# Designing a minibinder for a bacterial KH domain

An arginine stands among glycines in a loop of the target, a bacterial KH domain-containing protein. It offers a long, charged side chain where its neighbors offer only backbone.

Target sequence: MQESDVALLEQIIKAIVEKPENVAISRKVDEMGVLLTVRLDDKDAGALIGRGGETIAAIRRIMKLVGIKANARINIKLDVPPRSKNAYDKPSIEDQSNNPREL

Starting minibinder, 94 residues: SEEDLDELNRLTVYREDGYIKVAAKNGAEVSLPDLPGVTARLQSDYMVSVTYPPEARESRIRSYELIEASGHFSASPYREGDNYVIQITPIPPQ

In silico complex, binder last:
Amino acid sequence: MQESDVALLEQIIKAIVEKPENVAISRKVDEMGVLLTVRLDDKDAGALIGRGGETIAAIRRIMKLVGIKANARINIKLDVPPRSKNAYDKPSIEDQSNNPREL
Amino acid sequence: SEEDLDELNRLTVYREDGYIKVAAKNGAEVSLPDLPGVTARLQSDYMVSVTYPPEARESRIRSYELIEASGHFSASPYREGDNYVIQITPIPPQ
Repeated sequence: MQESDVALLEQIIKAIVEKPENVAISRKVDEMGVLLTVRLDDKDAGALIGRGGETIAAIRRIMKLVGIKANARINIKLDVPPRSKNAYDKPSIEDQSNNPREL
Repeated sequence: SEEDLDELNRLTVYREDGYIKVAAKNGAEVSLPDLPGVTARLQSDYMVSVTYPPEARESRIRSYELIEASGHFSASPYREGDNYVIQITPIPPQ
């Protein structure tokens, strides 16, 4: 029973990524609820977030409903690299930080 | 087109007027309380992470509420070490 949330999420993710063999989900329970941390190939991480966030938003919505039925708060962390495909922010107004990527 | 939609949902994060602002190129925006120790990072073109020290609990809860109420962003809160993170992604327009 505790693993049914992992099994569902894993099945969904493995069905849509290019390298399902690299999908790994870890589960932790703490005061924030159930945390499912998804590790996957870097290229698949970009695909899972999707252009505009559609795929991850849909997955989070489904898993939220699963959590409600199970009386659990399910949170999903994507373990993504800090920068995908060498993309950069657009330049922003320099704030008081010397690190413009971190506010 | 697909390229236009992708570009419109790109996120940025910056500080302005005492807030941490998370914005999509499509004009969607949410302003989050800013306090000492709160940090924000653009993790990808479509993901912002905001990290809260434990003493900023009220600001974290308020931020989560603001993000969810916006209708433009999805929030995923979790604990990471001694801190708490909210992962923020765009919600595609209807």

None of these binders has been made or tested, so all structures and binding effects are predictions. Each design adds mutations to the best binder so far, called the incumbent.

## The strand edge and its flanking loops

Binder Arg79 forms a salt bridge with target Glu31, Pro92 rests on target Glu54, and Leu42 has no steady partner. What follows from L42I, R79L and P92K?

The design is predicted to diminish binding. In a shifted pose, Leu79 lies against target Asp30, Glu31 and Met32, Lys92 stays on Glu54, and Ile42 gains a backbone hydrogen bond with target Arg83. These contacts may not repay the lost charge pair.

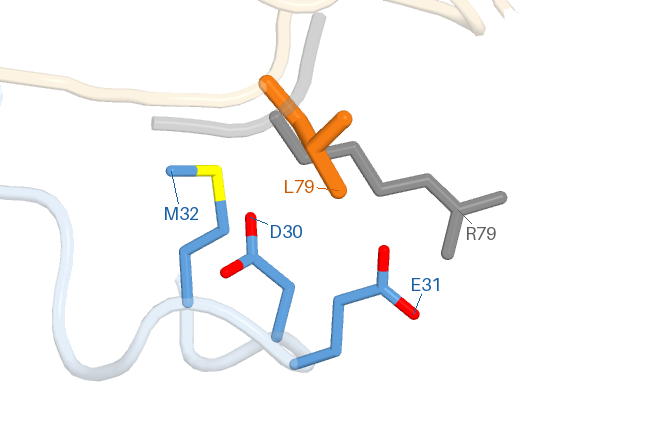
R79L beside target Asp30, Glu31 and Met32, with the old side chain gray, the new one orange and target residues blue. These views use one predicted model apiece and draw its polar contacts as dashes; a bond that most other predictions lack is treated as absent in the text.

What happens with R15K and Q87F, when binder Arg15 touches target Leu103 and Gln87 hydrogen-bonds to target Arg60 and the Leu78 backbone?

Predicted binding diminishes sharply, and no reliable pose emerges. Phenylalanine cannot make glutamine's side-chain hydrogen bonds, a plausible cause, although R15K may contribute.

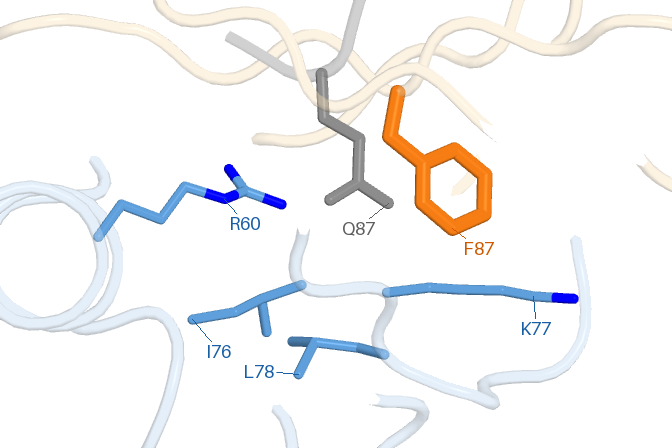
Q87F with target Arg60, Ile76, Lys77 and Leu78.

Binder Asp6 forms a salt bridge with target Arg51, the arginine among the glycines. How does D6E fare alongside Q87F?

This pair is also predicted to diminish binding greatly, leaving the binder's placement uncertain. Suspicion falls on the shared Q87F, though neither design isolates it.

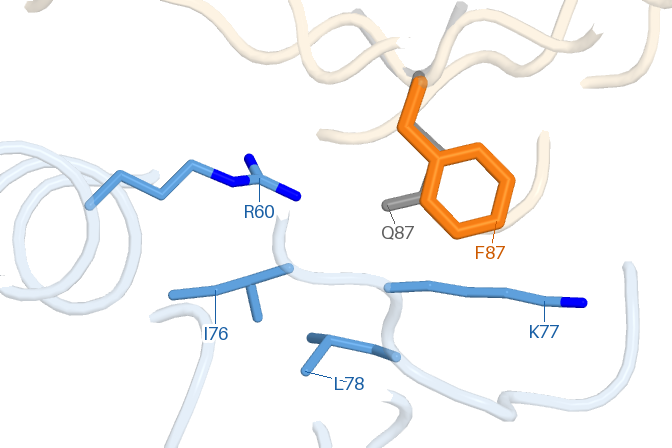
Q87F near target Arg60 and the Ile76 to Leu78 strand.

Binder Leu42 lacks a steady contact, Gln43 grazes target Val80 through Arg83, and Pro77 touches target Met32 and Asn75, bonding to the latter through its backbone. What do L42Q, Q43Y and P77M do?

Predicted binding is essentially unchanged, so the incumbent stays. Gln42 only brushes the target, Tyr43 meets target Pro82, and Met77 keeps the Met32 contact and the backbone bond. Proline's ring appears dispensable in this combination.

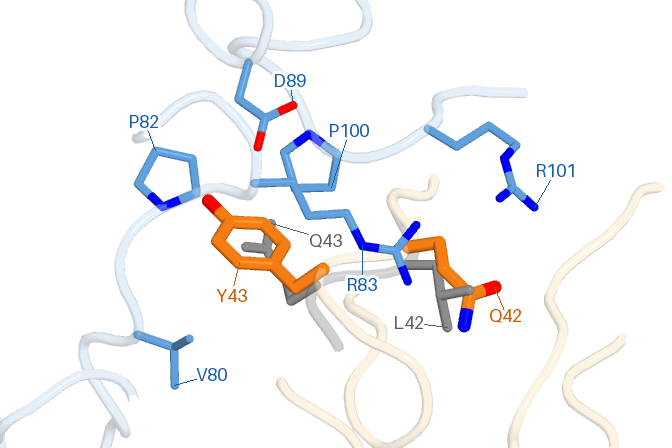
Q43Y and L42Q among target Val80, Pro82, Arg83, Pro100 and Arg101.

Next come Y14F, R79S and P90R. Binder Tyr14 skims target Leu103, Arg79 pairs with target Glu31, and Pro90 covers target Gly52 and Gly53. Which way does binding move?

The mutations are predicted to diminish it. The binder shifts, Ser79 bonds through its backbone to target Asp30, Arg90 retains only Gly52, and Phe14 has no steady partner. Losing the Glu31 salt bridge is again a possible cause.

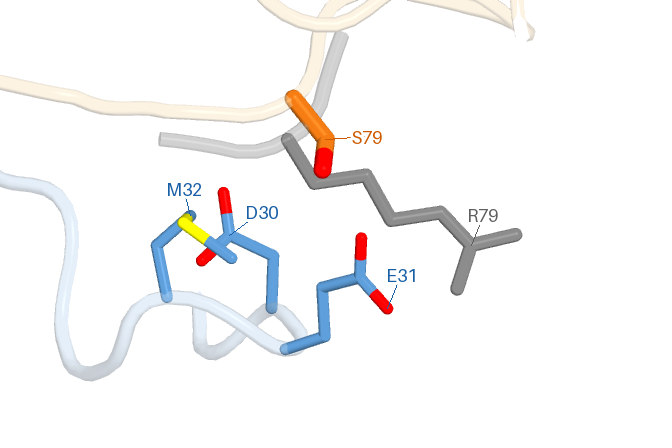
R79S beside target Asp30, Glu31 and Met32.

What of V38K and P77V, which change a binder loop valine with no lasting contact and the proline against target Met32 and Asn75?

Together they are predicted to diminish binding. The pose moves, but Lys38 remains unengaged and Val77 keeps the same contacts that Met77 does. Those contacts do not explain the decline.

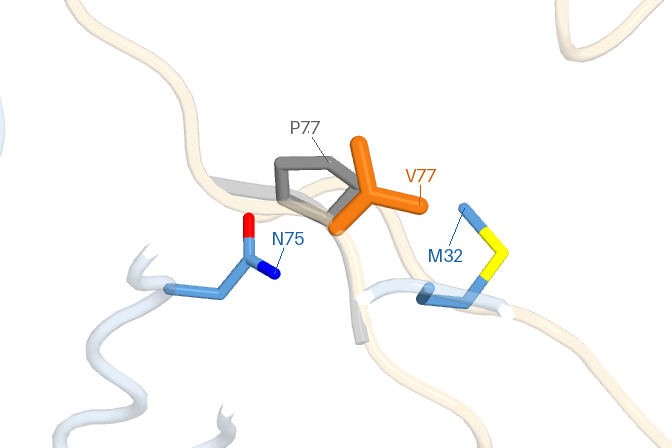
P77V with target Met32 and Asn75.

Binder Glu2 and Arg79 form salt bridges with target Arg51 and Glu31, respectively, while Arg41 has no regular partner. How do E2W, R41Y and R79H fare?

Binding is predicted to diminish. Trp2 grazes target Gly46 and Ala47, Tyr41 stays free, and His79 hydrogen-bonds to Glu31. The shifted binder lacks both salt bridges and the Pro77 bond to target Asn75, probably more than histidine can offset.

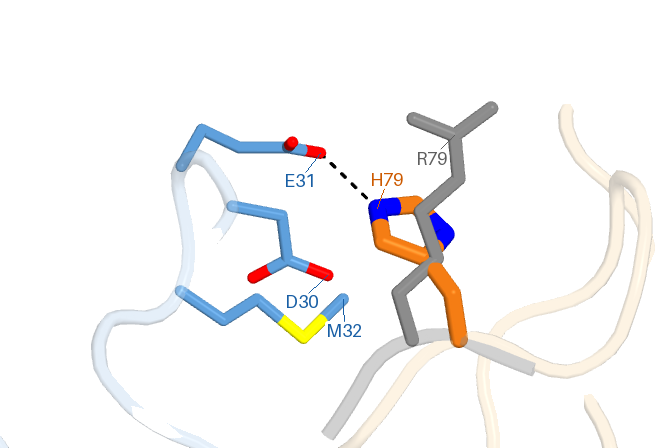
R79H against target Asp30, Glu31 and Met32.

R15M, R79N and P92H replace the binder's partners for target Leu103, Glu31 and Glu54, respectively. What is the result?

The combination is predicted to diminish binding, and its pose is too uncertain to read. Every design so far that removes binder Arg79 has lost ground, suggesting that its positive charge matters.

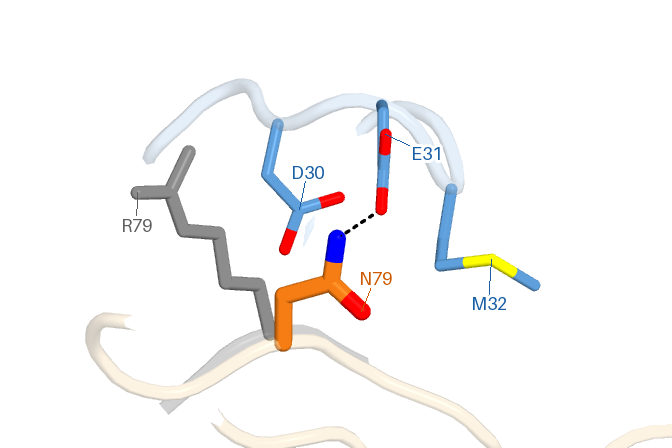
R79N near target Asp30, Glu31 and Met32.

Binder Asn9 sits against target Gly52, while Tyr84 hydrogen-bonds to target Glu31 and leans on Met32. What comes of N9L and Y84I?

Predicted binding diminishes steeply, with no dependable pose. Isoleucine lacks tyrosine's reach and hydroxyl, and leucine may suit the loop's backbone less well than asparagine does at this spot. Either could be responsible.

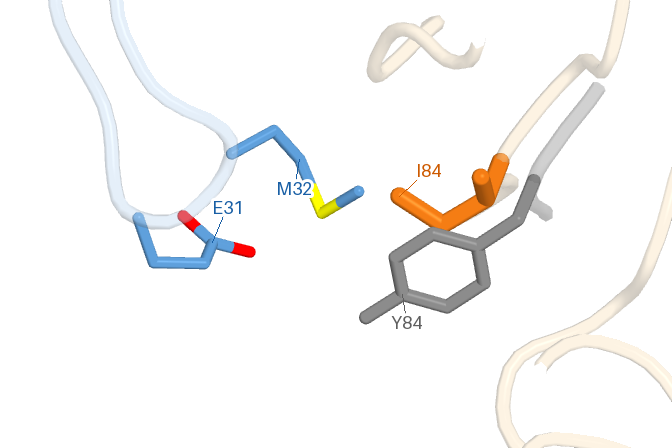
Y84I with target Glu31 and Met32.

## The nonpolar patches and their rims

Binder Met47 contacts target Ile49, Leu78 and Val80, binder Arg60 touches target Met32, and Tyr78 lies on target Leu35 and Lys77. What do M47L, R60H and Y78F bring?

They are predicted to boost binding, and all three enter the incumbent. Leu47 touches Val80, while His60 and Phe78 keep their predecessors' partners. Binder Tyr64 gains a hydrogen bond to target Arg73, although Tyr84 and Gln87 lose theirs to target Glu31 and Arg60. Shedding a charge and a hydroxyl may suit nonpolar Met32 and Leu35, but no single mutation can be credited.

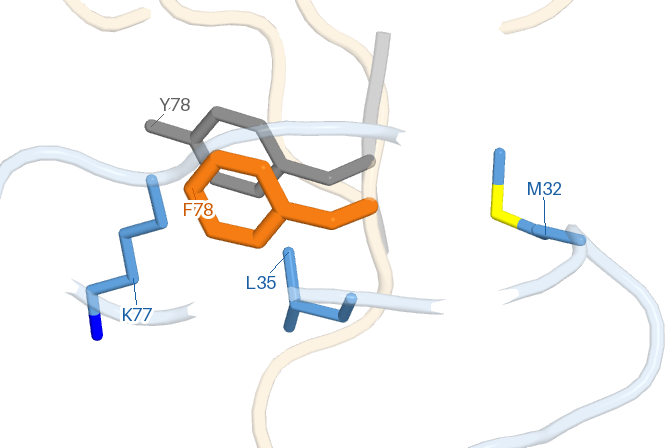
Y78F among target Met32, Leu35 and Lys77.

In this incumbent, binder Gln43 hydrogen-bonds to the target's Val80 backbone, and Tyr46 rests on target Ile49 and Gly52. What happens when Q43N and Y46L shrink both side chains?

The pair is predicted to boost binding greatly and is carried forward. Asn43 keeps the bond and nestles against target Val80, Pro81 and Pro82, while Leu46 retains tyrosine's contacts. Binder Leu5 now meets target Arg51 and Gly52, and Asp6 trades its salt bridge for a hydrogen bond to the Gly52 backbone. Smaller side chains may let both target loops fit more closely.

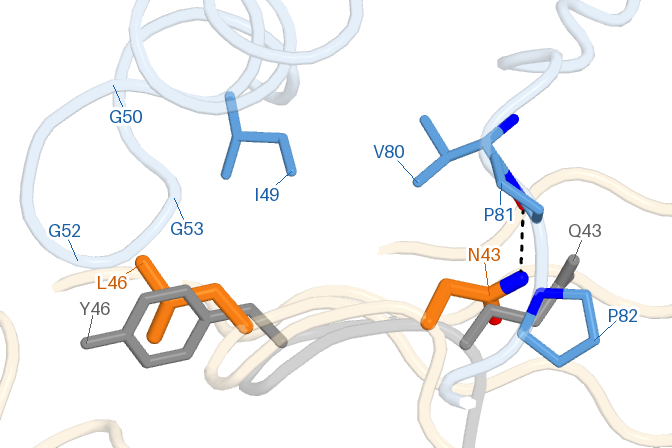
Y46L and Q43N with target Ile49, Gly52, Val80, Pro81 and Pro82.

With binder Asp6 bonded to target Gly52, and Pro92 spanning target Gly52 through Glu54, how do D6S and P92S fare?

They are predicted to diminish binding. Ser6 touches target Arg51 and Ser92 makes a backbone bond with Gly52, but the pose shifts and binder Leu5 and Leu46 leave that glycine. The original pair may help position the binder around this loop.

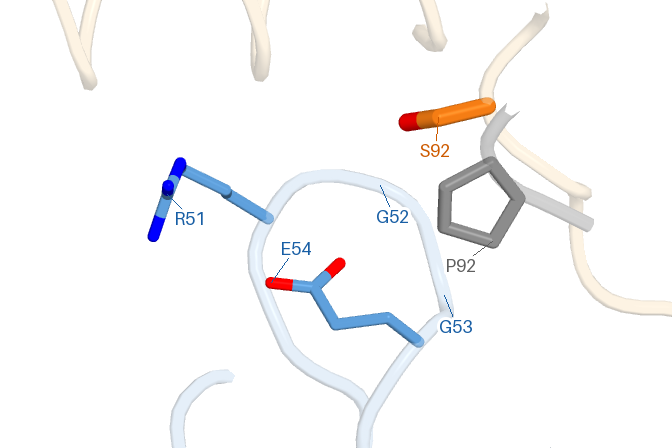
P92S beside target Arg51, Gly52, Gly53 and Glu54.

Binder Asn43 contacts target Val80 through Pro82, Leu47 here touches target Leu78 and Val80, and Phe78 covers target Leu35 and Lys77. What if N43Q, L47M and F78Y restore the starting residues?

The reversal is predicted to diminish binding. Gln43 only skims the loop, Met47 keeps Val80 alone, and Tyr78 retains both partners. Since Leu46 and His60 remain in the binder, at least one of the reverted positions apparently contributes to the earlier gains.

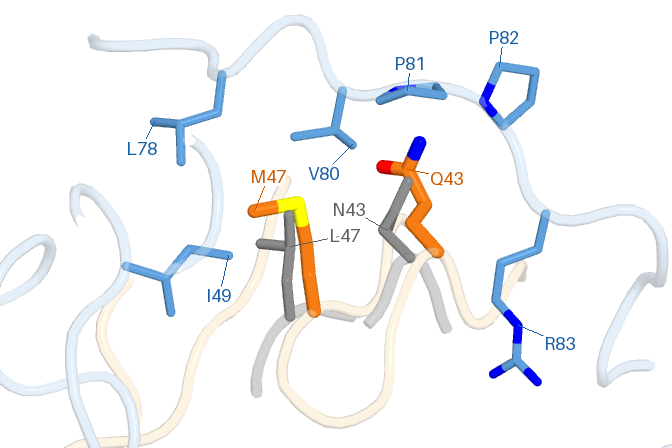
N43Q and L47M with target Ile49, Leu78 and Val80 through Arg83.

Binder Arg15 now grazes target Ser92, Arg41 rests on target Pro82, and Leu42 shares a backbone hydrogen bond with target Arg83. What follows from R15A, R41E and L42Q?

This design is predicted to boost binding and becomes the incumbent. Ala15 touches target Leu103, while Glu41 and Gln42 preserve the existing contacts. Packing explains little here, but removing positive charge and adding an acid may suit a target segment carrying several arginines and lysines.

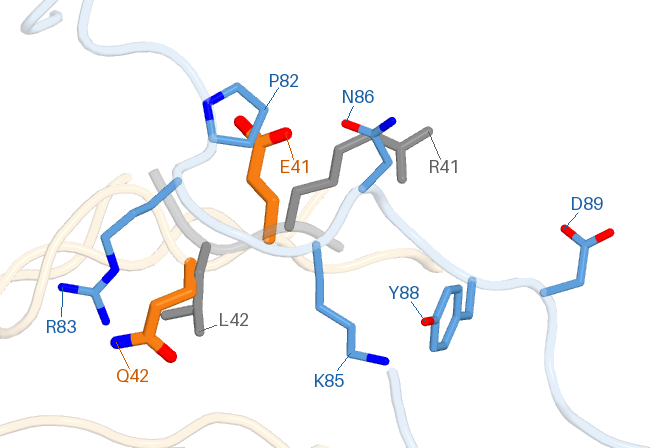
L42Q and R41E near target Pro82, Arg83, Lys85 and Tyr88.

## The helix face and the surrounding loops

Binder Ser74 touches target Ala57 and hydrogen-bonds to target Arg60, while Asp6 still bonds to target Gly52. What do D6E and S74D do?

Predicted binding diminishes markedly, even though Asp74 forms a salt bridge with Arg60. Glu6 lies against target Arg51 without the Gly52 bond, and binder Pro77 loses its backbone bond to target Asn75. The new charge pair seems a poor exchange for those hydrogen bonds.

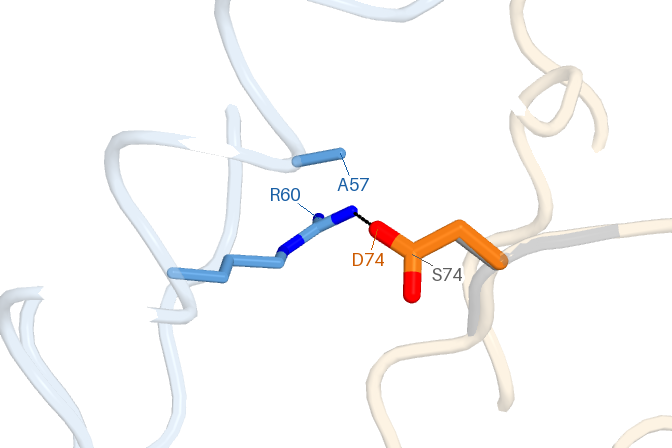
S74D with target Ala57 and Arg60, the old binder overlaid on the new pose.

How do N43D and P92Q fare, given that binder Asn43 bonds to the target's Val80 backbone and Pro92 touches target Gly52 and Glu54?

They are predicted to diminish binding severely. Gln92 hydrogen-bonds to Glu54, but Asp43 makes only glancing contact with target Pro81 through Arg83. Aspartate matches asparagine's size but lacks its hydrogen-bond donor, which could explain the lost Val80 bond. Removing the proline may also cost something.

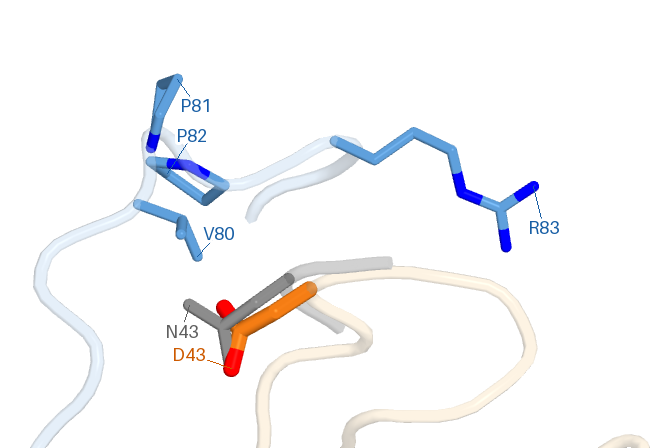
N43D beside target Val80, Pro81, Pro82 and Arg83.

Binder Glu2 touches target Arg51, Ala15 meets target Leu103, and Ser74 engages target Ala57 and Arg60. What is the effect of E2D, A15F and S74D?

Binding is predicted to diminish. Asp2 gains a salt bridge with Arg51, but Phe15 finds no steady partner and Asp74 merely brushes Ala57. Both designs containing S74D decline, hinting that a small, neutral hydroxyl suits this helix face.

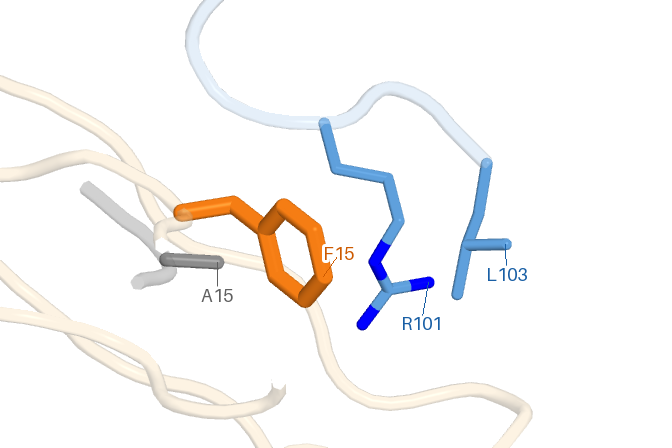
A15F with target Arg101 and Leu103.

Binder Arg79 pairs with target Glu31, Gln87 bonds to the target's Leu78 backbone, and Ile91 grazes target Gly52. What happens with R79L, Q87F and I91Y?

The mutations are predicted to diminish binding drastically, and no trustworthy pose results. Removing both polar side chains is a likely cause, though the role of I91Y is unresolved.

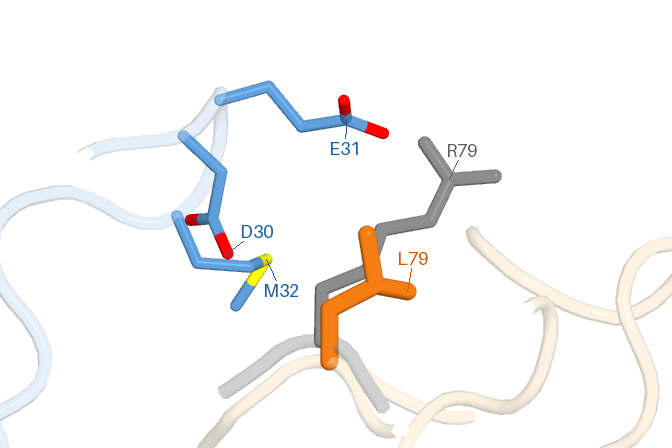
R79L alongside target Asp30, Glu31 and Met32.

## The whole interface

The best design carries R15A, R41E, L42Q, Q43N, Y46L, M47L, R60H and Y78F, which together are predicted to boost binding greatly over the start.

Its sequence: SEEDLDELNRLTVYAEDGYIKVAAKNGAEVSLPDLPGVTAEQNSDLLVSVTYPPEARESHIRSYELIEASGHFSASPFREGDNYVIQITPIPPQ

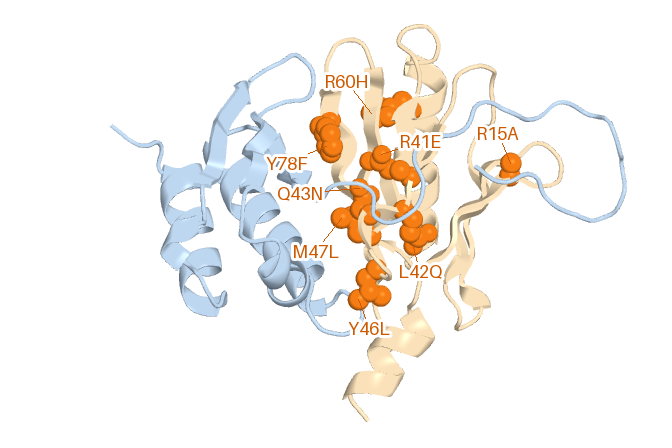
The final complex, with the target pale blue, the binder pale orange and side chains that differ from the start as orange spheres.

Because mutations always come in groups, preferences at individual positions are inferences. Along the target's strand edge, the predictions favor hydrogen bonds from binder Ser76, the Pro77 backbone and Gln87 to target Ile76, Asn75 and Leu78, respectively. Nearby they favor a positive Arg79 facing target Glu31, aromatic Phe78 and Tyr84 over target Leu35 and Met32, and a small, polar Ser74 by target Arg60.

Around target Gly52, the favored binder offers nonpolar Leu5 and Leu46, a short hydrogen-bond acceptor in Asp6, and a rigid Pro92. Along target Val80 through Arg83, it supplies nonpolar Leu47, the short amide of Asn43 and acidic Glu41.

The predictions argue against phenylalanine at binder position 87, aspartate at 43 or 74, and replacing Asp6, Arg79 or Pro92. Overall, they favor compact side chains and preserved hydrogen bonds to the target's backbone over new salt bridges that come at the expense of existing contacts.